Tuning a nanobody against an SseB N-terminal domain protein

The target was an SseB N-terminal domain-containing protein from Actinomycetes: MSYSVFVQRFAHGDAAPMDDALAQELLAPYVVRSEPEFGFVRIAASDGGRADVYASPGSLMVSRFSWGGILDVLAGLVERLDAVLLLQEGVAVLATAGQRAHLPPELQPDAVVVDLTGAAVRAVIEGL

The starting binder was a 112-residue nanobody: EVQLVESGGGLVQAGGSLRLSCVASGISISGDILAWYRQPPGNERDWVATIVGKFADYADSVKGRFTVSRDNAKNTLYLQMNSLEPEDTATYYCWDANNNIWGQGTLVTVSS

Modelled complex:
């Protein structure tokens, strides 16, 4: 089964604007296919792993991806955007403990704080 | 054999409400990240809402008026649309991000 994650910034318990232009800029070096009318890009990491990325105002959906280098790309992206990585099970992966208070209440109890790397993200997903 | 089928669209007066359904067959959508999109006549397809576990996120234009939900027992995604405006006129599509499957769409027309 494919796996999907959601990249979103939060503030004051709710979804907050994310720098969409910065998101596009950070993804650009990895893009191998683009369909702008759908906000779609396919990216490839240096290890040949791929992901489908769908951009909406203030968020990114990332699906159908390999767990190697793609997770490193996602970890870097999330950190640069001051965002969180929301796993499809509803677990938020946070770069700092301070981010927990900014999540919607329903996401706070299961949130985990990690040193935001691809390996740490993978460990959280595999532990679920 | 795997498909998403939307229903519940139709003609409604401004200020009215509709509830859209998206029933999956051939796959389970339980646990998947699901979304609603819409395509206004003559325009590009726009994101409307996404549901991830218990969390729902909405486009600014629909926030407070639309509610996305799901019923895993019925393998169904819903969109409750309240306080409809003529600008909400569009074909509405459901999407399963995990499987990259779109429904066929259901037309919503909001008359002024």
């Amino acid at each position: 089964m494919s796996y999907s994650v959601f990249v979103q910034r939060f503030a004051h318990g709710d979804a907050a604007p994310m720098d969409d232009a910065l998101a596009q800029e950070l993804l650009a070096p990895y893009v191998v296919r683009s369909e702008p009318e759908f906000g779609f890009v396919r990216i490839a990491a240096s290890d040949g792993g791929r992901a489908d990325v769908y951009a909406s105002p203030g968020s990114l959906m990332v699906s159908r991806f390999s767990w190697g280098g793609i997770l490193d790309v996602l970890a870097g992206l999330v950190e640069r955007l001051d965002a969180v990585l929301l796993l499809q099970e509803g677990v938020a992966v946070l770069a700092t403990a301070g981010q927990r208070a900014h999540l919607p209440p329903e996401l706070q109890p299961d949130a985990v704080v990690v040193d935001l790397t691809g390996a740490a993200v993978r460990a959280v997903i595999e532990g679920l | 054999e795997v498909q998403l089928v939307e229903s519940g669209g139709g003609l409604v007066q401004a200020g009215g409400s509709l509830r859209l359904s998206c029933v999956a067959s051939g796959i389970s959508i339980s646990g998947d990240i699901l979304a609603w999109y819409r395509q206004p006549p003559g325009n590009e397809r726009d994101w409307v809402a996404t549901i991830v576990g218990k969390f729902a996120d909405y486009a600014d234009s629909v926030k407070g008026r639309f509610t996305v939900s799901r019923d895993n027992a019925k393998n169904t995604l819903y969109l409750q649309m309240n306080s409809l405006e003529p600008e909400d006129t569009a074909t509405y599509y459901c999407w399963d991000a995990n499987n990259n499957i779109w429904g066929q769409g259901t037309l919503v027309t909001v008359s002024s």

Residues are numbered sequentially along each chain, not by an antibody scheme. All structures and binding effects here are model predictions, and experiments might show otherwise.

The site lay mainly on the target's strands and adjoining loops. The binder's CDR2 covered target F6 and L86, CDR1 reached target S4, V5 and Q88, and CDR3 lay against target Y54, M61 and S63. Each mutant was built from the best design so far, called the working design, and compared with it.

With G53L, in CDR2, predicted binding went down sharply. The glycine had only grazed target Q88, and the mutant could not be placed reliably. There may have been no room for a side chain.

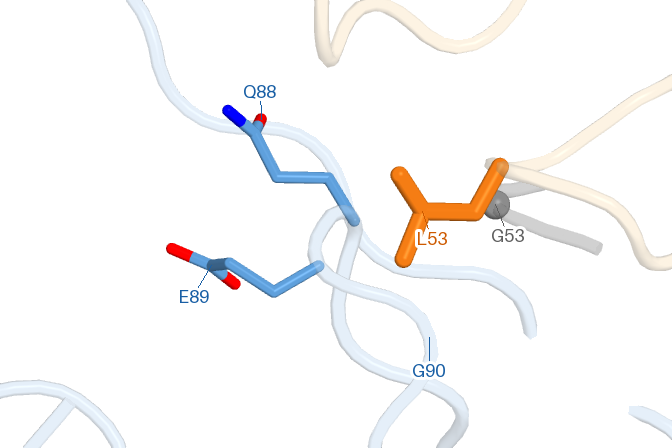
G53L overlaid on the earlier pose near target Q88, E89 and G90, with the old residue gray, the new one orange and the target blue. Here and below, any dashes link polar atoms that lie close in one sampled model; a bond that most other predictions lack is treated as absent in the text.

Under G53S/N98D/N100M, predicted affinity fell steeply, and no dependable pose emerged. In CDR3, N98 had hydrogen-bonded to target S2, S4 and Q88, while N100 brushed target Y54 and R64. Aspartate lacks asparagine's side-chain donor, but any of the three mutations could have been responsible.

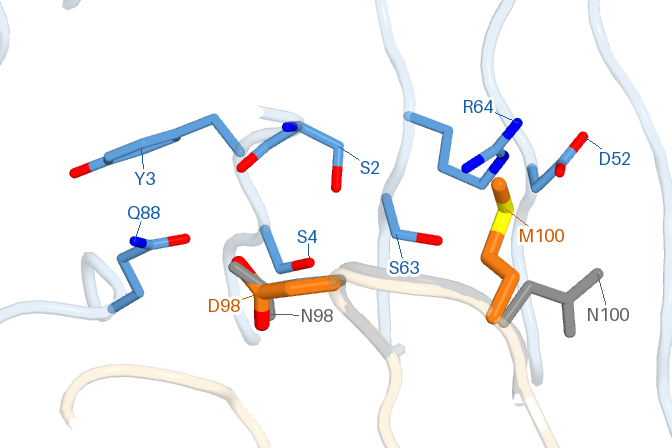
N98D and N100M overlaid on the earlier pose near target S2, S4, R64 and Q88.

If T50M were made, binding would probably be badly compromised. This CDR2 threonine had rested on target F6. The mutant's pose was uncertain, perhaps because the longer methionine crowded that ring.

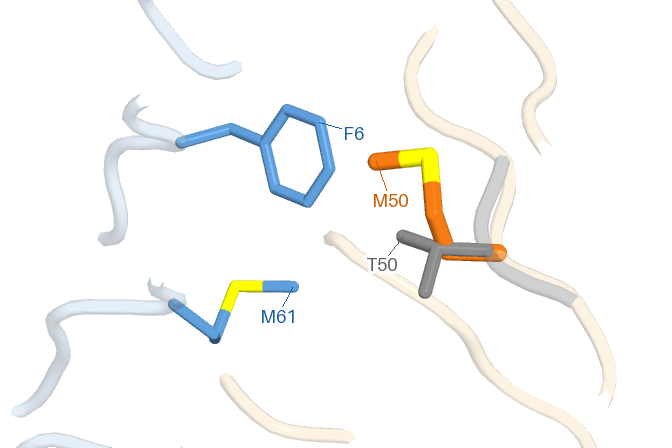
T50M overlaid on the earlier pose beside target F6 and M61.

Between I33Y/N99E and the working design, the predicted advantage went heavily to the working design. CDR1's I33 had nestled among target S4, V5, M61 and Q88, whereas CDR3's N99 just reached target S2 and R64. A bulky ring at 33 was a plausible culprit, though the mutant gave no trustworthy pose.

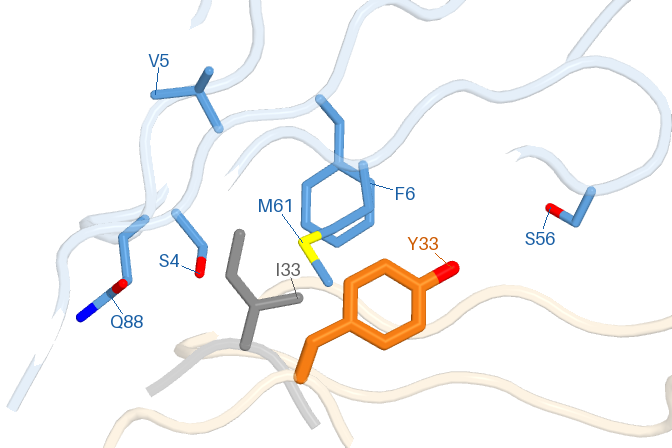
I33Y among target S4, V5, F6, M61 and Q88.

Once A97V was made in CDR3, the modelled interaction was strengthened. Valine kept alanine's contact with target M61 and its backbone hydrogen bond to target S63, and added one to target R64, although binder I33 lost touch with M61. The larger nonpolar group probably seated the loop better. This became the working design.

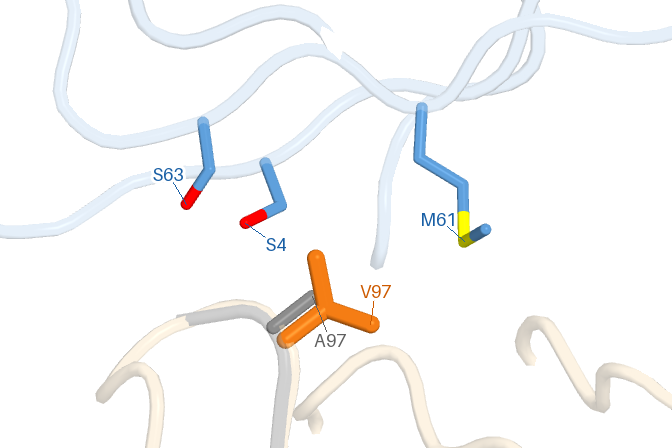
A97V beside target S4, M61 and S63.

Predicted engagement by the D57F mutant waned greatly. This CDR2 aspartate had skimmed target F6, Q8, A15 and S59, and the phenylalanine lay against target F6, L86, Q88 and G90. Binder V52 and F55 lost F6, and framework W47 lost target S56, so the ring seemed to displace its neighbors.

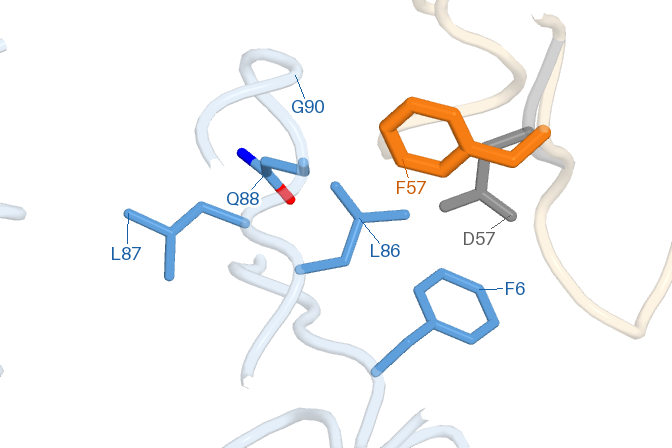
D57F near target F6, L86, Q88 and G90, with the old binder overlaid on the new pose.

With F55L, in CDR2, computed binding dropped a long way. Phenylalanine had spanned target F6, F10, L86, P104 and L107, a broad nonpolar patch that leucine was probably too small to cover. No convincing pose was found.

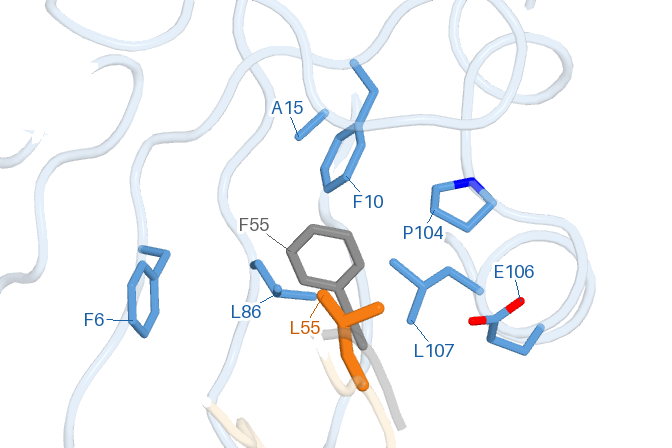
F55L among target F6, F10, L86, P104 and L107.

Under G31N/D57F, predicted affinity went down, though less than with D57F alone. CDR1's N31 kept glycine's backbone hydrogen bond to target Q88, and binder G53 gained one there too. F57 now contacted target F6, Q8, F10 and L86, while binder F55 traded F6 and L86 for target E106. G31N apparently softened the cost of the ring.

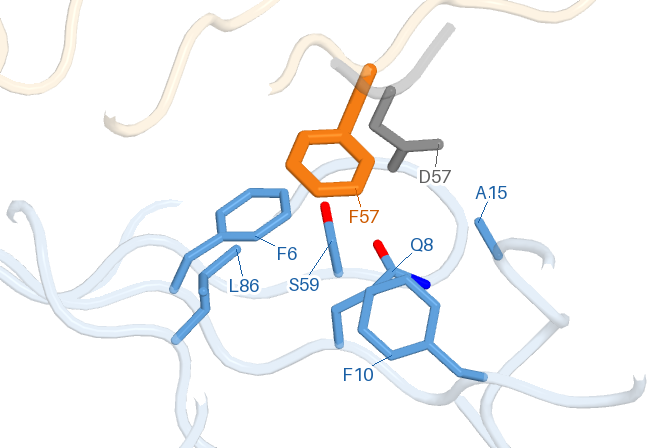
D57F beside target F6, Q8, F10 and L86.

If S30R/V97L were made, binding would probably be improved. Neither residue at CDR1 position 30 touched the target consistently. Leucine kept target M61 and the backbone bond to target R64, lost the one to target S63, and spread against target S4, Y54 and S63. Its reach was the likelier explanation, though the mutations came together. Both entered the working design.

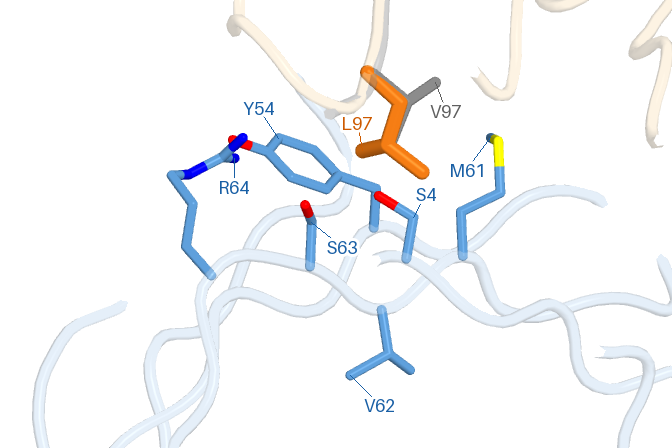
V97L among target S4, Y54, M61, S63 and R64.

Between G31N/D32E/D57F and the working design, the prediction strongly favored the working design. N31 only grazed target Q88 and E89, and position 32 stayed clear of the target. F57 extended aspartate's contact with target F6 to Q8, F10 and L86, but binder F55 lost F6 and binder K54 lost target E106.

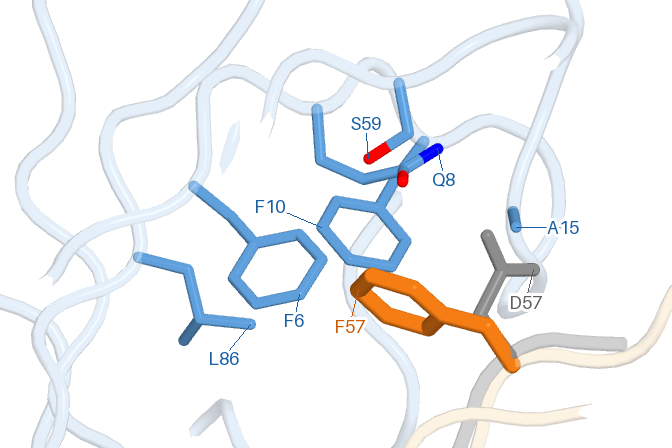
D57F near target F6, Q8, F10 and L86.

Once L97A was made, the modelled interaction was severely undermined. Alanine retained only target M61, and binder N98 and N100 both let go of target R64. Binder I33 regained M61, evidently too little to compensate. With R30 still present, this showed that the leucine itself mattered.

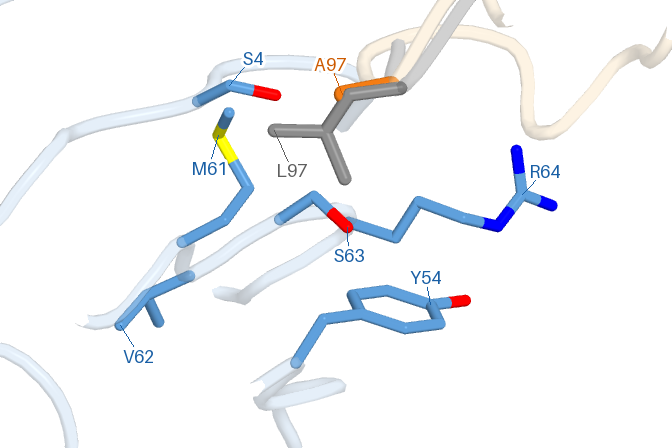
L97A among target S4, Y54, M61, S63 and R64.

Predicted engagement by the A56G mutant waned. This CDR2 alanine had no lasting target contact, and glycine merely brushed target E106, yet the pose moved. Binder I33 exchanged target S4 and V5 for F6, and binder W47 left target S56. Glycine's flexibility may have let the loop settle differently.

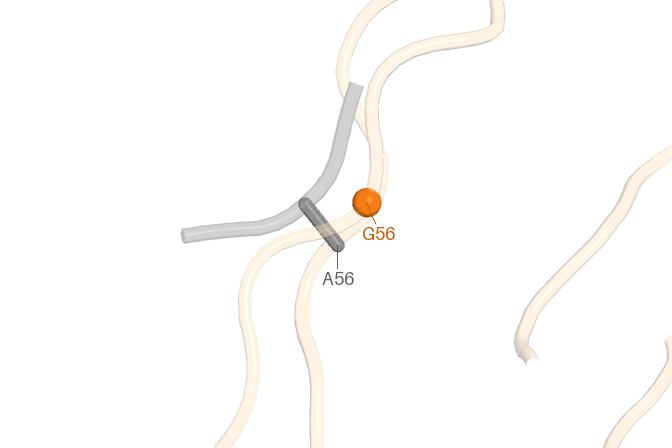
A56G, with no target residue close enough to be drawn.

With I33V/D57N, predicted binding fell markedly. The shorter valine kept target S4 and Q88 but swapped V5 for F6. Asparagine gave up aspartate's contact with target F6 and only skimmed target Q8, A15 and P57. Binder F55 also lost F6, and binder K54 lost target E106. Neither mutation could be singled out.

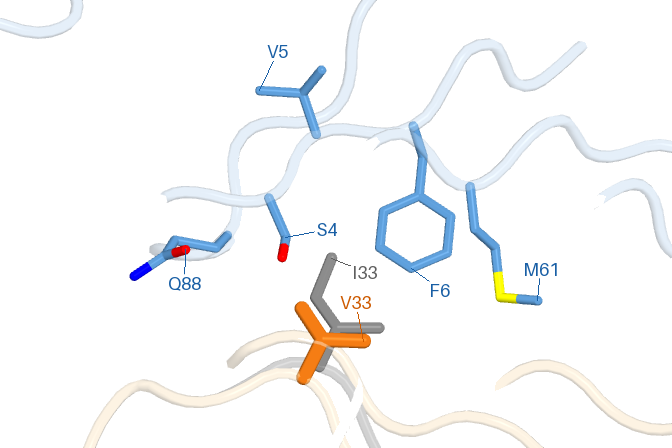
I33V among target S4, V5, F6 and Q88.

Under L97T, computed affinity went far down. Threonine hydrogen-bonded to target S4 and kept target M61, but lost target Y54 and S63, and the backbone bonds from binder 97 and 98 to target R64 disappeared. One polar bond apparently could not replace leucine's packing.

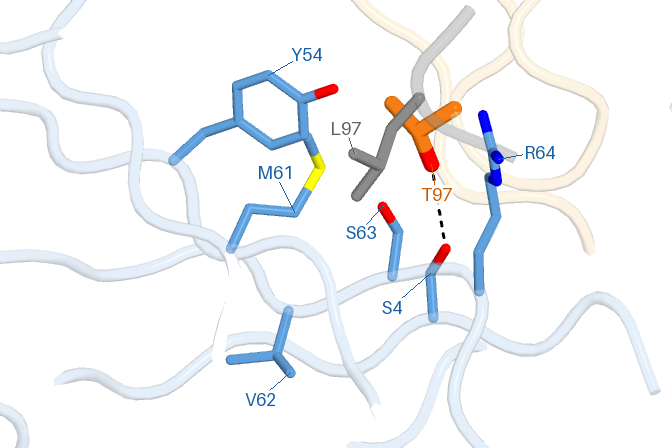
L97T among target S4, Y54, M61, S63 and R64.

If L97E were made, binding would probably be gravely compromised. No reliable pose remained. Burying a charge where leucine had met target Y54 and M61 was likely costly, even with target R64 nearby.

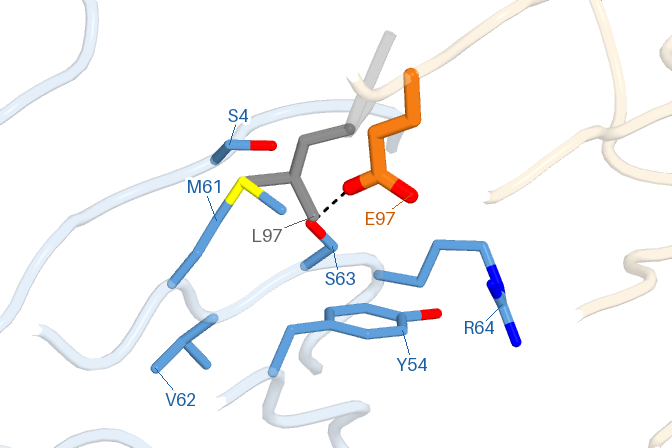
L97E among target S4, Y54, M61, S63 and R64.

Between I33L/L97I and the working design, the working design won the prediction by a wide margin, and the mutant's pose was unresolved. Both mutations preserved size and hydrophobicity while moving a branch point. Shape therefore seemed to matter, against target S4, V5 and Q88 at position 33, against target Y54 and M61 at 97, or both.

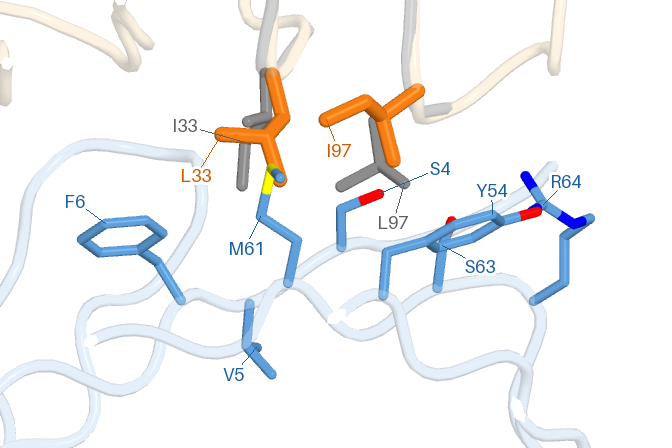
I33L and L97I overlaid on the earlier pose near target S4, V5, Y54 and M61.

Once W95Y/N100Y was made in CDR3, the modelled interaction was greatly weakened, leaving no credible pose. W95 had lain on target Y54 and M61, and N100 on target R64. Tyrosine may have covered too little at 95 or crowded position 100.

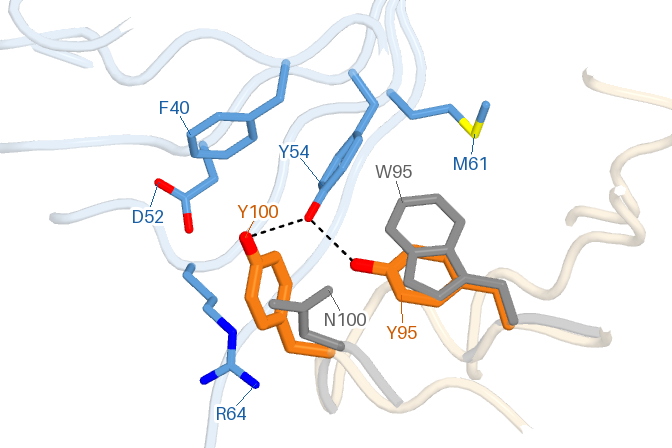
W95Y and N100Y near target F40, D52, Y54, M61 and R64.

Predicted engagement by the G31N/A56G/D57F mutant intensified. N31 made a backbone hydrogen bond to target Q88, which glycine had only grazed, and G56 had no steady contact. F57 covered target F6, Q8, F10, A15 and L86, where aspartate had rested on F6 alone. Binder F55 ceded F6 and F10, and binder K54 lost target E106. Since A56G and D57F had each fared worse alone, the mutations seemed to cooperate, perhaps with glycine letting the loop accommodate the ring. All three were kept.

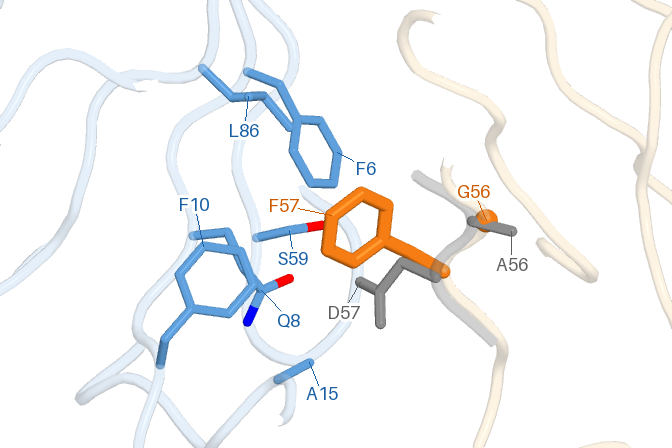
A56G and D57F near target F6, Q8, F10, A15 and L86.

That mutant was the best overall, carrying S30R/G31N/A56G/D57F/A97L, with a confidently modelled interface and far better predicted binding than the start: EVQLVESGGGLVQAGGSLRLSCVASGISIRNDILAWYRQPPGNERDWVATIVGKFGFYADSVKGRFTVSRDNAKNTLYLQMNSLEPEDTATYYCWDLNNNIWGQGTLVTVSS

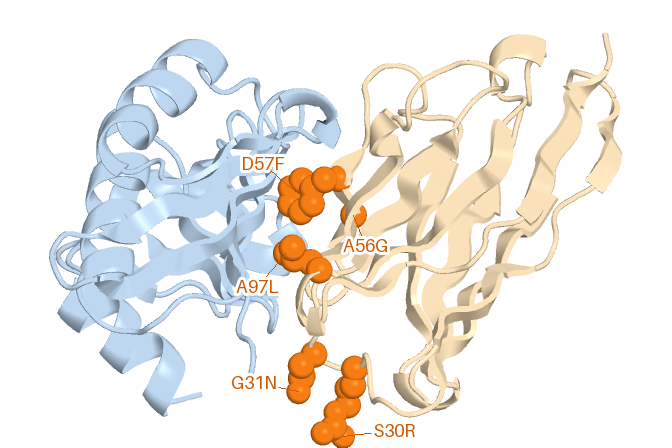
The final complex, with the target pale blue, the binder pale orange and side chains that differ from the start as orange spheres.

The predictions favored a binder that covered two largely nonpolar patches. Around target Y54 and M61, they favored leucine at binder 97, beside W95, over shorter, polar or charged residues. From target F6 and L86 across to P104 and L107, they favored phenylalanines at binder 55 and 57, supported by T50 and V52, but F57 paid off only in the design that also carried N31 and G56.

Around those patches, the favored design kept I33 against target S4, V5 and Q88, backbone hydrogen bonds from N31 and G53 to target Q88, and N98 bonded to target S2, S4, R64 and Q88. Framework W47 rested on target S56 and P57, and binder K63 formed a salt bridge with target D14. The predictions argued against added bulk at binder 50 or 53, a smaller residue at 55 and, less certainly, any substitute for I33.